Shaping a minibinder against a bacterial hemerythrin domain

A proline at the tip of a helix marks this site on a bacterial hemerythrin domain-containing protein. Around it lie greasy side chains, bordered by lysine and arginine. Every structure and outcome here is computed, and none has been measured in an assay.

Target sequence: MTAAQSLDEPGCNTDDMLMVHGLMRLVFRDAEKLVRAAGPGDPERASTLGQHVLEIADGLHRHHTGEDQLLWDQLSSKSPGCAIHVGLMKRQHAAMGEALDRAEEAAAAWQRQPDEAHRAAVLASLENVNALLNEHLGDEERLILPTAGQVFTQREWNRLGDHGRAAIPKNRMFIQLGFILDSMPPDVGRQFLAEALPAPARVLYRLIGRRQYIAHRRRVYGALA

Starting binder: RHRRFRRLARRLKDLYDRLKRDDDDDDDDTTSILQFLEHLLHLVESGDIDAIFDALVDVLFNSDDDSDFYSANSDDYFEIVELLAAAYLEDDD

Predicted structure:
């Protein structure tokens, strides 16, 4: 039986990042599909899906901001050989930030004028975001996470996760948790909950939060729910 | 809606009174949970269910690595969650 690794020795488990990436892949892929399937001239779908796009874009902005603030400088210091990869991540974050800004502008415009031209602009913006996102997440998982897992202590790595959780708007916590769990097999999701959340929080999600997520998902996904 | 809030407020007040009676020793952990319950009771009186969940998320999900306060009060927070869940689910029937 292997002894548990010390919180203060080099080495950490980076699987929480993979779970956040799974969430992001899921919600942006599905947002593109939902906008594509939306009917022409449908103010209710424009209002609902436009708001959804704004919310997931905000979440991705915050995720990248946390990495920009807490991850890159430490990684470059602990592993100078990673500096070229960190440079690539920063450039990809800047490009994605601009793409997200355009998607937010398009979504807000569609909510105000729910016509086909505005829907098509949202769709095009999401296609661009998804292309950039899939490339960026793949590069980060391949080029960053293995080295981060070797050189960060678990305590240092936990600060990034703690910052990420604190950045989630309180009224989005259950929604985001529901999407994270839907992005993974059920047994993996149950283990994630047991490791990440204390018992009262797990019960709060099971009895109340999951119901709120399902209702939110039905509203956003409609027929594709 | 009024029924679940009235019932919830009564149950939270009963919990508060029970914990207050047992807190004759000025335990810091008990004082903190009593303050949280006072906050919850105010929120229930205003009928702001979203603020109630925001307060719970703040306490239960946003603890740092040194969450001894949270661990020491786990049973009391568990009871609060159960009371809120029972009240919340009454309107689904």
């Amino acid at each position: 039986m292997t002894a548990a690794q010390s919180l203060d020795e080099p080495g950490c488990n980076t699987d929480d990042m993979l779970m956040v990436h799974g969430l992001m892949r899921l919600v942006f892929r599905d947002a593109e599909k939902l906008v594509r399937a939306a009917g022409p001239g449908d103010p209710e779908r424009a209002s609902t899906l436009g708001q959804h796009v704004l919310e997931i874009a905000d979440g991705l902005h915050r995720h990248h901001t946390g990495e920009d603030q807490l991850l890159w400088d430490q990684l470059s210091s602990k592993s100078p050989g990673c500096a070229i990869h960190v440079g690539l991540m920063k450039r990809q974050h800047a490009a994605m930030g601009e793409a997200l800004d355009r998607a937010e502008e398009a979504a807000a415009a569609w909510q105000r004028q729910p016509d086909e031209a505005h829907r098509a602009a949202v769709l095009a913006s999401l296609e661009n975001v998804n292309a950039l996102l899939n490339e960026h997440l793949g590069d980060e998982e391949r080029l960053i996470l293995p080295t981060a897992g070797q050189v960060f202590t678990q305590r240092e790595w936990n600060r990034l996760g703690d910052h990420g959780r604190a950045a989630i708007p309180k009224n989005r916590m259950f929604i985001q948790l529901g999407f994270i769990l839907d992005s993974m097999p059920p047994d993996v999701g149950r283990q994630f909950l047991a490791e990440a959340l204390p018992a009262p929080a797990r019960v709060l999600y099971r009895l109340i939060g999951r119901r709120q997520y399902i209702a939110h998902r039905r509203r956003v996904y409609g027929a594709l729910a | 809606r009024h029924r679940r809030f009235r019932r919830l407020a009564r149950r939270l007040k009963d919990l508060y009174d029970r914990l207050k009676r047992d807190d004759d020793d000025d335990d810091d952990d008990t004082t903190s949970i009593l303050q949280f319950l006072e906050h919850l009771l105010h929120l229930v009186e205003s009928g702001d269910i979203d603020a109630i969940f925001d307060a719970l998320v703040d306490v239960l999900f946003n603890s740092d690595d040194d969450s001894d306060f949270y661990s020491a009060n786990s049973d009391d927070y568990f009871e609060i969650v159960e009371l809120l869940a029972a009240a919340y689910l009454e309107d689904d029937d």

Each trial makes swaps in the template, the best design so far. Residues numbered below 100 here are the binder's, and higher ones are the target's.

Would Leu56Met/Leu84Lys hurt the binder's grip on the target?

Prediction: Yes, it would weaken binding. In the template, Leu56 rests on Leu204 and Leu84 grazes Ile208, both on the target's greasy helix. The variant has no reliable pose. A charge beside Ile208 may be unwelcome, though the flexible methionine could share the blame.

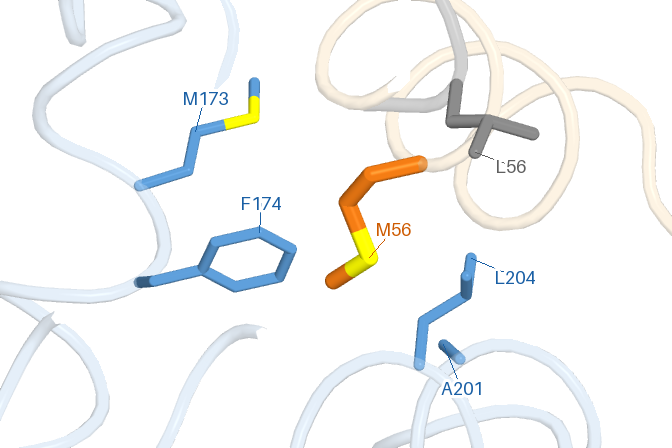
Leu56Met near Leu204 and Phe174, with the old side chain gray, the new one orange and target residues blue. Only one of the repeated predictions is pictured each time, with dashes for its possible hydrogen bonds; some don't hold up in repeat predictions, and the text doesn't count them.

Does Val57Leu/Asp58Glu/Leu60Met/Phe61Glu give better affinity than the template has?

Prediction: No, poorer affinity. These third-helix positions cover Met173, Phe174 and Pro200, while Asp58 forms a salt bridge with Lky170. No dependable pose remains. The likeliest cause is Glu61, which puts a charge where a ring sat among Met173, Phe174, Leu197 and Ala201.

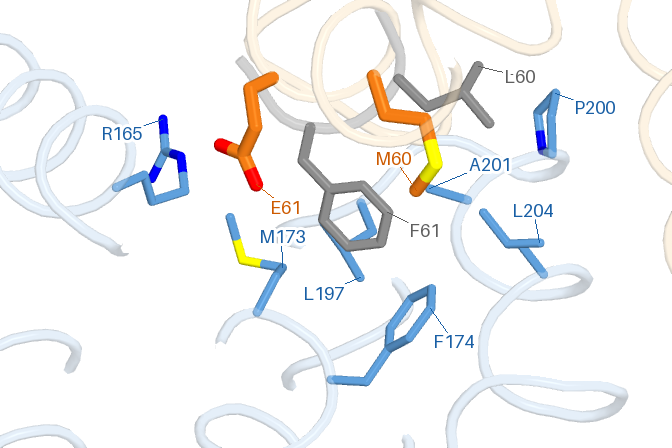
Phe61Glu/Leu60Met laid onto the template's pose, near Met173, Phe174 and Pro200.

If the binder carried Phe53Gln/Phe61His/Asp65His/Phe78Glu, would its binding get stronger?

Prediction: No, it would weaken, and its placement becomes uncertain. Asp65 has no steady partner, but Phe53 covers Ile208, Phe61 covers Met173 and Phe174, and Phe78 covers Pro200 and Val203. Making all three rings polar probably sacrifices too much hydrophobic contact.

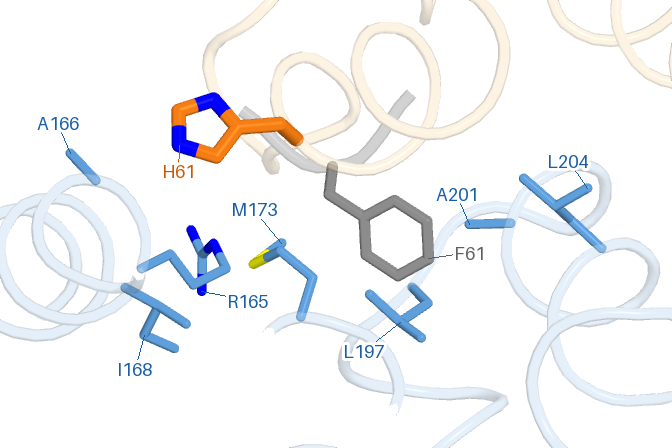
Phe61His near Met173, Leu197 and Ala201.

Would Phe53Trp/Leu56Asp/Leu89Met/Asp92Phe loosen the binder's hold?

Prediction: Yes, binding would weaken, with no trustworthy pose. Asp56 puts a charge where leucine met Leu204, and Phe92 cannot keep the salt bridge to Arg211. Either could be costly, as could extra bulk at position 53, by Ile208. The part played by Met89, formerly a leucine against Arg211, is unclear.

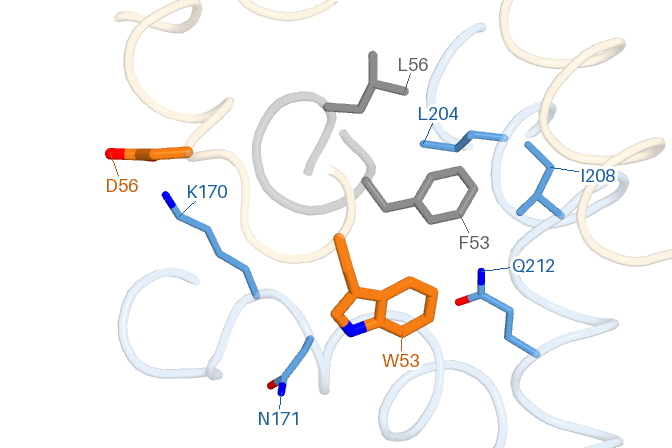
Phe53Trp/Leu56Asp laid onto the template's pose, near Leu204, Ile208 and Gln212.

Does Phe61Met/Leu89Met improve on the template's affinity?

Prediction: No, affinity is poorer and the pose unresolved. Both positions stay hydrophobic, so greasiness alone seems insufficient. Methionine may fit against Met173 and Phe174 less well than a flat ring, although the swap beside Arg211 could also matter.

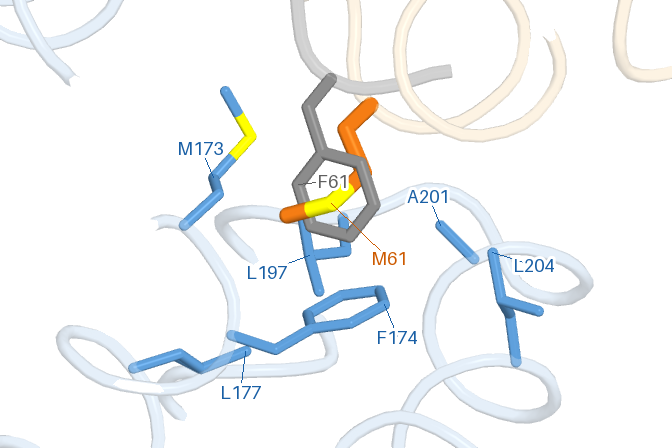
Phe61Met near Met173, Phe174 and Leu197.

With Val57Ile/Phe78Val, would binding get stronger?

Prediction: Yes, much stronger, and this becomes the template. Ile57 keeps valine's partners, Lys170, Met173 and Phe174, with an extra carbon to offer them. The smaller Val78 retains Pro200 and Val203 and adds Ala199, while Asp58 stops packing against Lys170. The helices may nest more closely, but neither swap can take sole credit.

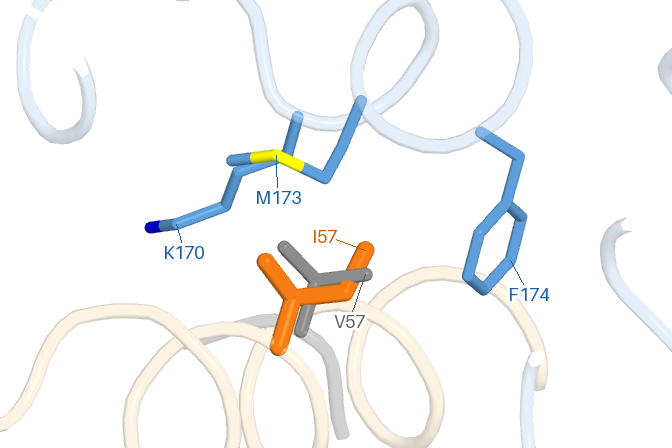
Val57Ile beside Lys170, Met173 and Phe174.

Would Asp54Glu/Ile57Leu/Leu60Arg/Val81Ala hurt the grip?

Prediction: Yes, severely, leaving no reliable pose. Arg60 brings a charge to where leucine met Pro200, Ala201 and Leu204, and Ala81 shortens a side chain covering Val203 and Leu204. These look more damaging than the milder swaps near Lys170, though all four come together.

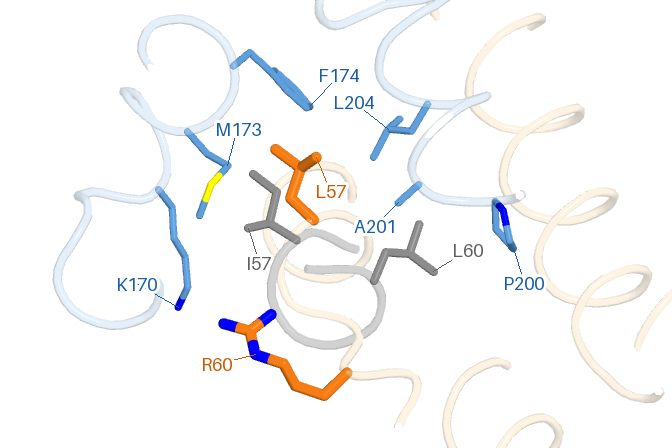
Ile57Leu/Leu60Arg laid onto the template's pose, near Phe174, Pro200 and Leu204.

Does Thr31Lys/Asn62Ser/Ser74Ile/Leu89Asp give better affinity?

Prediction: No, far poorer affinity. Ile74 settles on Pro200, which serine only brushed, and Asp89 trades packing on Arg211 for a salt bridge. Ser62 loses faint contacts with Arg165, Ala166 and Met173, and position 31 has no steady partner before or after. The contacts do not explain so large a drop.

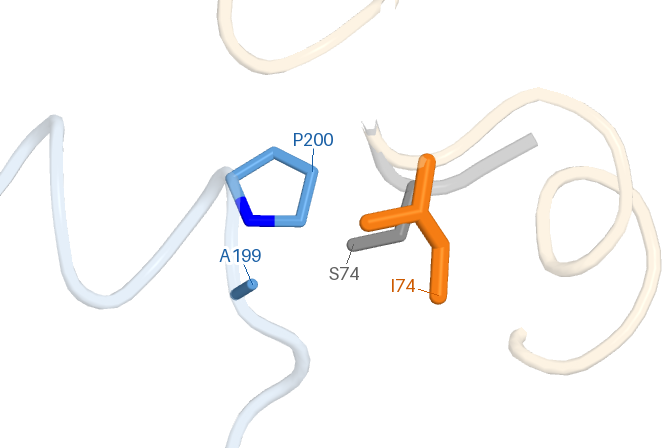
Ser74Ile beside Ala199 and Pro200.

If the binder carried Phe53Ile/Leu60Phe/Leu89Asp/Asp91Leu, would it bind more tightly?

Prediction: Yes, and these swaps enter the template. Ile53 keeps Ile208 and adds Phe174. Phe60 lies on Pro200 and Ala201, giving up Leu204, and aromatic rings often pair well with proline. Asp89 again bridges to Arg211, so that swap alone does not decide the outcome, and Leu91 has no steady partner. Elsewhere, Leu84 gains packing on Ile208, Tyr88 on Arg211, and Asp58 replaces Ile57 in packing on Lys170.

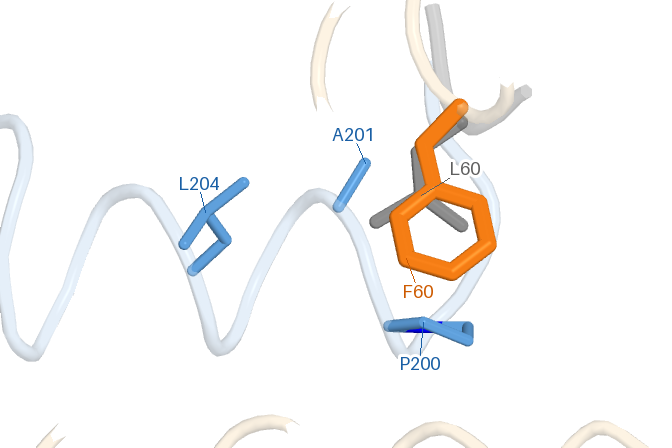
Leu60Phe near Pro200, Ala201 and Leu204.

Would Asp54Phe/Ala85Met weaken the binder's hold?

Prediction: Yes, greatly. Phe54 adds Asn171 to the existing Lys170 contact, and Met85 meets the same Leu207 and Ile208 as alanine did. However, Ile53 loses Ile208. Added bulk, perhaps at position 85, may push the surfaces apart.

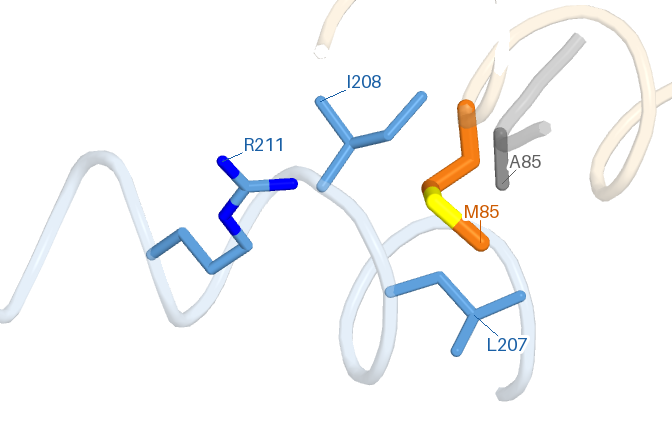
Ala85Met near Leu207, Ile208 and Arg211.

Does Ile57Leu/Phe61Tyr/Glu82Pro/Asp89Glu offer better affinity than the template?

Prediction: No, much poorer, with no settled pose. Pro82 may disrupt the fourth helix where glutamate skimmed Val203 and Leu207. Tyr61 brings a hydroxyl to the greasy Met173 and Phe174 patch, Leu57 reshapes its neighbor, and Glu89 lengthens Arg211's partner. Their effects cannot be separated.

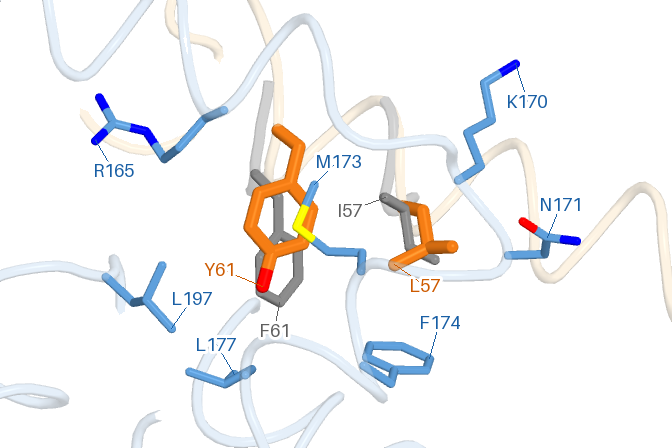
Phe61Tyr/Ile57Leu laid onto the template's pose, near Met173, Phe174 and Leu177.

With Asp65Thr/Ser74Ala/Glu82Asn/Leu84Met, would binding strengthen?

Prediction: No, it would weaken instead. In the loop, Thr65 meets Asn158 and hydrogen-bonds to Asp162 and Arg165, where aspartate only grazed Arg155. Asp66 gains a salt bridge to Arg155, Phe61 reaches Leu177, and positions 74 and 82 remain marginal. But Met84 only brushes Ile208, and Ile53 loses it. Exposed polar bonds may not repay that lost packing.

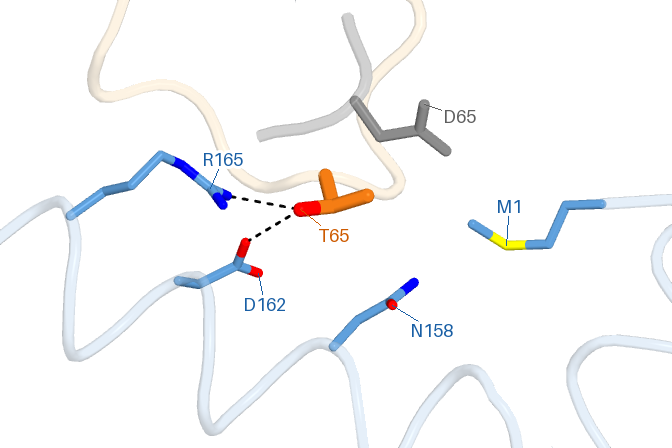
Asp65Thr near Asn158, Asp162 and Arg165, with the old binder laid onto the new pose.

Would Phe60Met/Val78Phe hurt the binder's grip?

Prediction: Yes, by a large margin. Met60 keeps Pro200 and Ala201 but lacks a flat face for them. Restoring Phe78 drops the Ala199 contact, and Ile53 again leaves Ile208. This fits a preference for a compact residue at 78, without proving it.

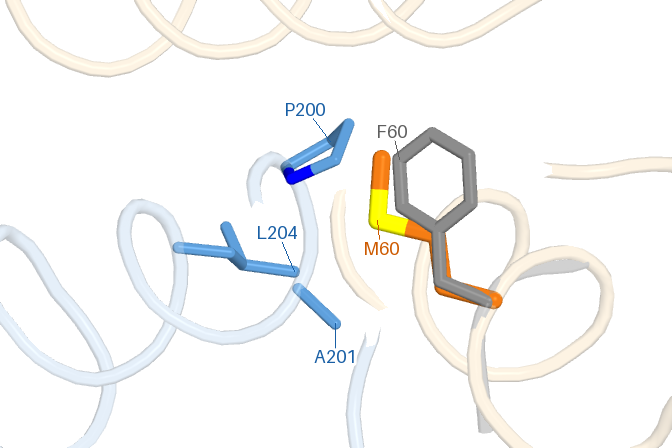
Phe60Met near Pro200, Ala201 and Leu204.

Does Ile53Thr/Phe61Val/Ala85Leu/Asp92Ser raise affinity above the template's?

Prediction: No, affinity falls sharply and no pose is dependable. Thr53 is polar where isoleucine met Phe174 and Ile208, Val61 probably underfills the ring's place, and Leu85 may crowd Leu207 and Ile208. Ser92 also removes an acidic partner for Arg211.

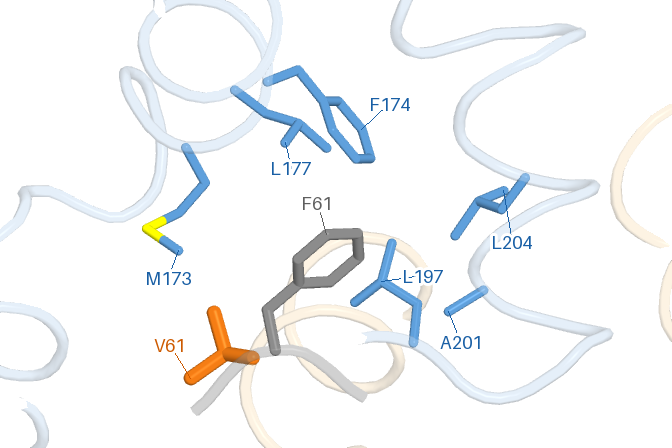
Phe61Val near Met173, Phe174 and Leu197.

If the binder carried Asp54Leu/Asp65Phe, would its binding get stronger?

Prediction: Yes, and the template takes on both swaps. Leu54 lies along Lys170, whose long stem is hydrophobic, and reaches Asn171. Phe65 trades a faint touch on Arg155 for packing on Pro198 and Pro200, while Phe61 gains Leu177. Phe54 made the same contacts as Leu54 in a poorer design, so the new ring on the prolines is a plausible, though unproven, source of the gain.

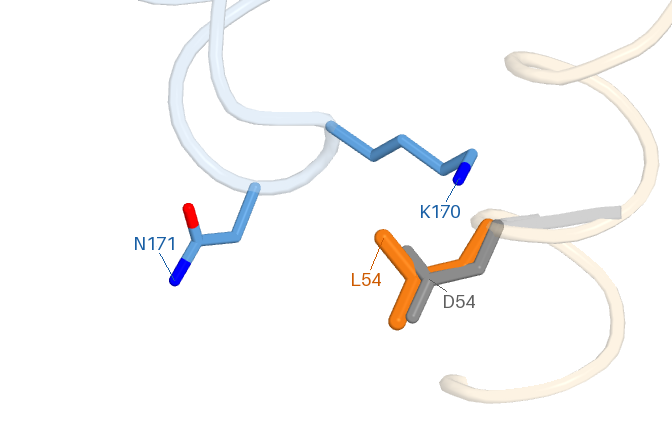
Asp54Leu beside Lys170 and Asn171.

Would Phe69Pro/Ser74Ile loosen the grip?

Prediction: No, binding should hold about steady, and the template stays. Position 69 has no steady target contact either way. Ile74 packs on Pro200, which serine only grazed, but that proline may already be well covered.

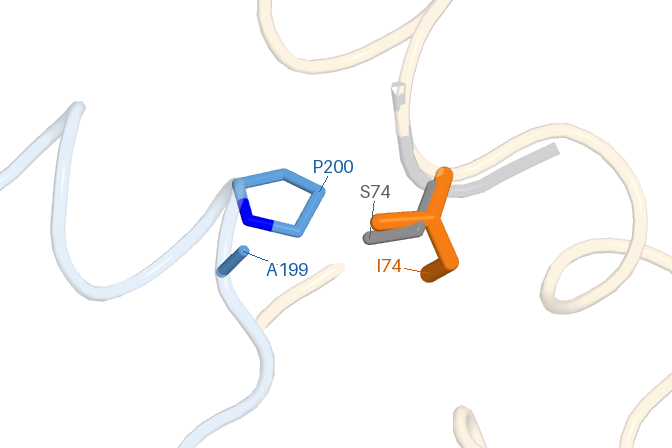
Ser74Ile next to Ala199 and Pro200.

The best design overall is the one that added Asp54Leu/Asp65Phe. It also carries Phe53Ile, Val57Ile, Leu60Phe, Phe78Val, Leu89Asp and Asp91Leu. It is predicted to bind far better than the starting binder, with a confidently modelled interface.

Final binder: RHRRFRRLARRLKDLYDRLKRDDDDDDDDTTSILQFLEHLLHLVESGDIDAIILALIDVFFNSDFDSDFYSANSDDYVEIVELLAAAYDELDD

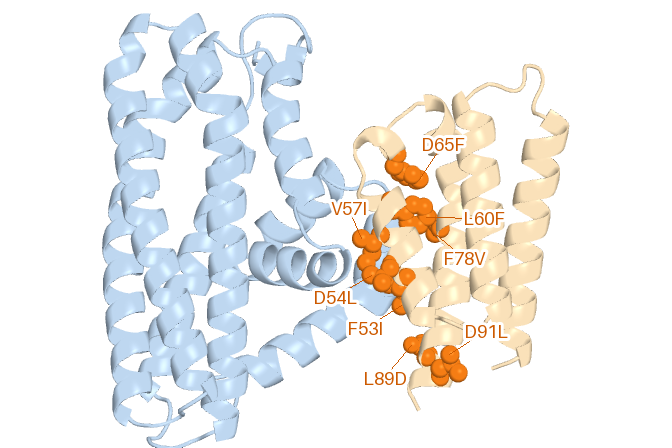
The final complex, target pale blue and binder pale orange, with side chains that differ from the start as orange spheres.

What does this target want from a binder? Swaps always came in groups, so the lessons are inferences. The predictions favor a closely fitted hydrophobic face, with Ile53, Ile57 and Phe61 around the target's Phe174, and rings at 60 and 65 on Pro200, alongside Tyr77. Every variant that replaced Phe61 fared worse. Along the target helix from Val203 to Ile208, they favor Leu56, Leu84, compact valines at 78 and 81, and a small Ala85. At the edges, they favor Leu54 and the acidic Asp58 by Lys170, Asp89 opposite Arg211, and Tyr88, which packs on Ile208 and hydrogen-bonds to Gln212.

The predictions argue against charges within the greasy face, bulk at 85, proline at 82, and new polar contacts that come at the cost of covering Ile208.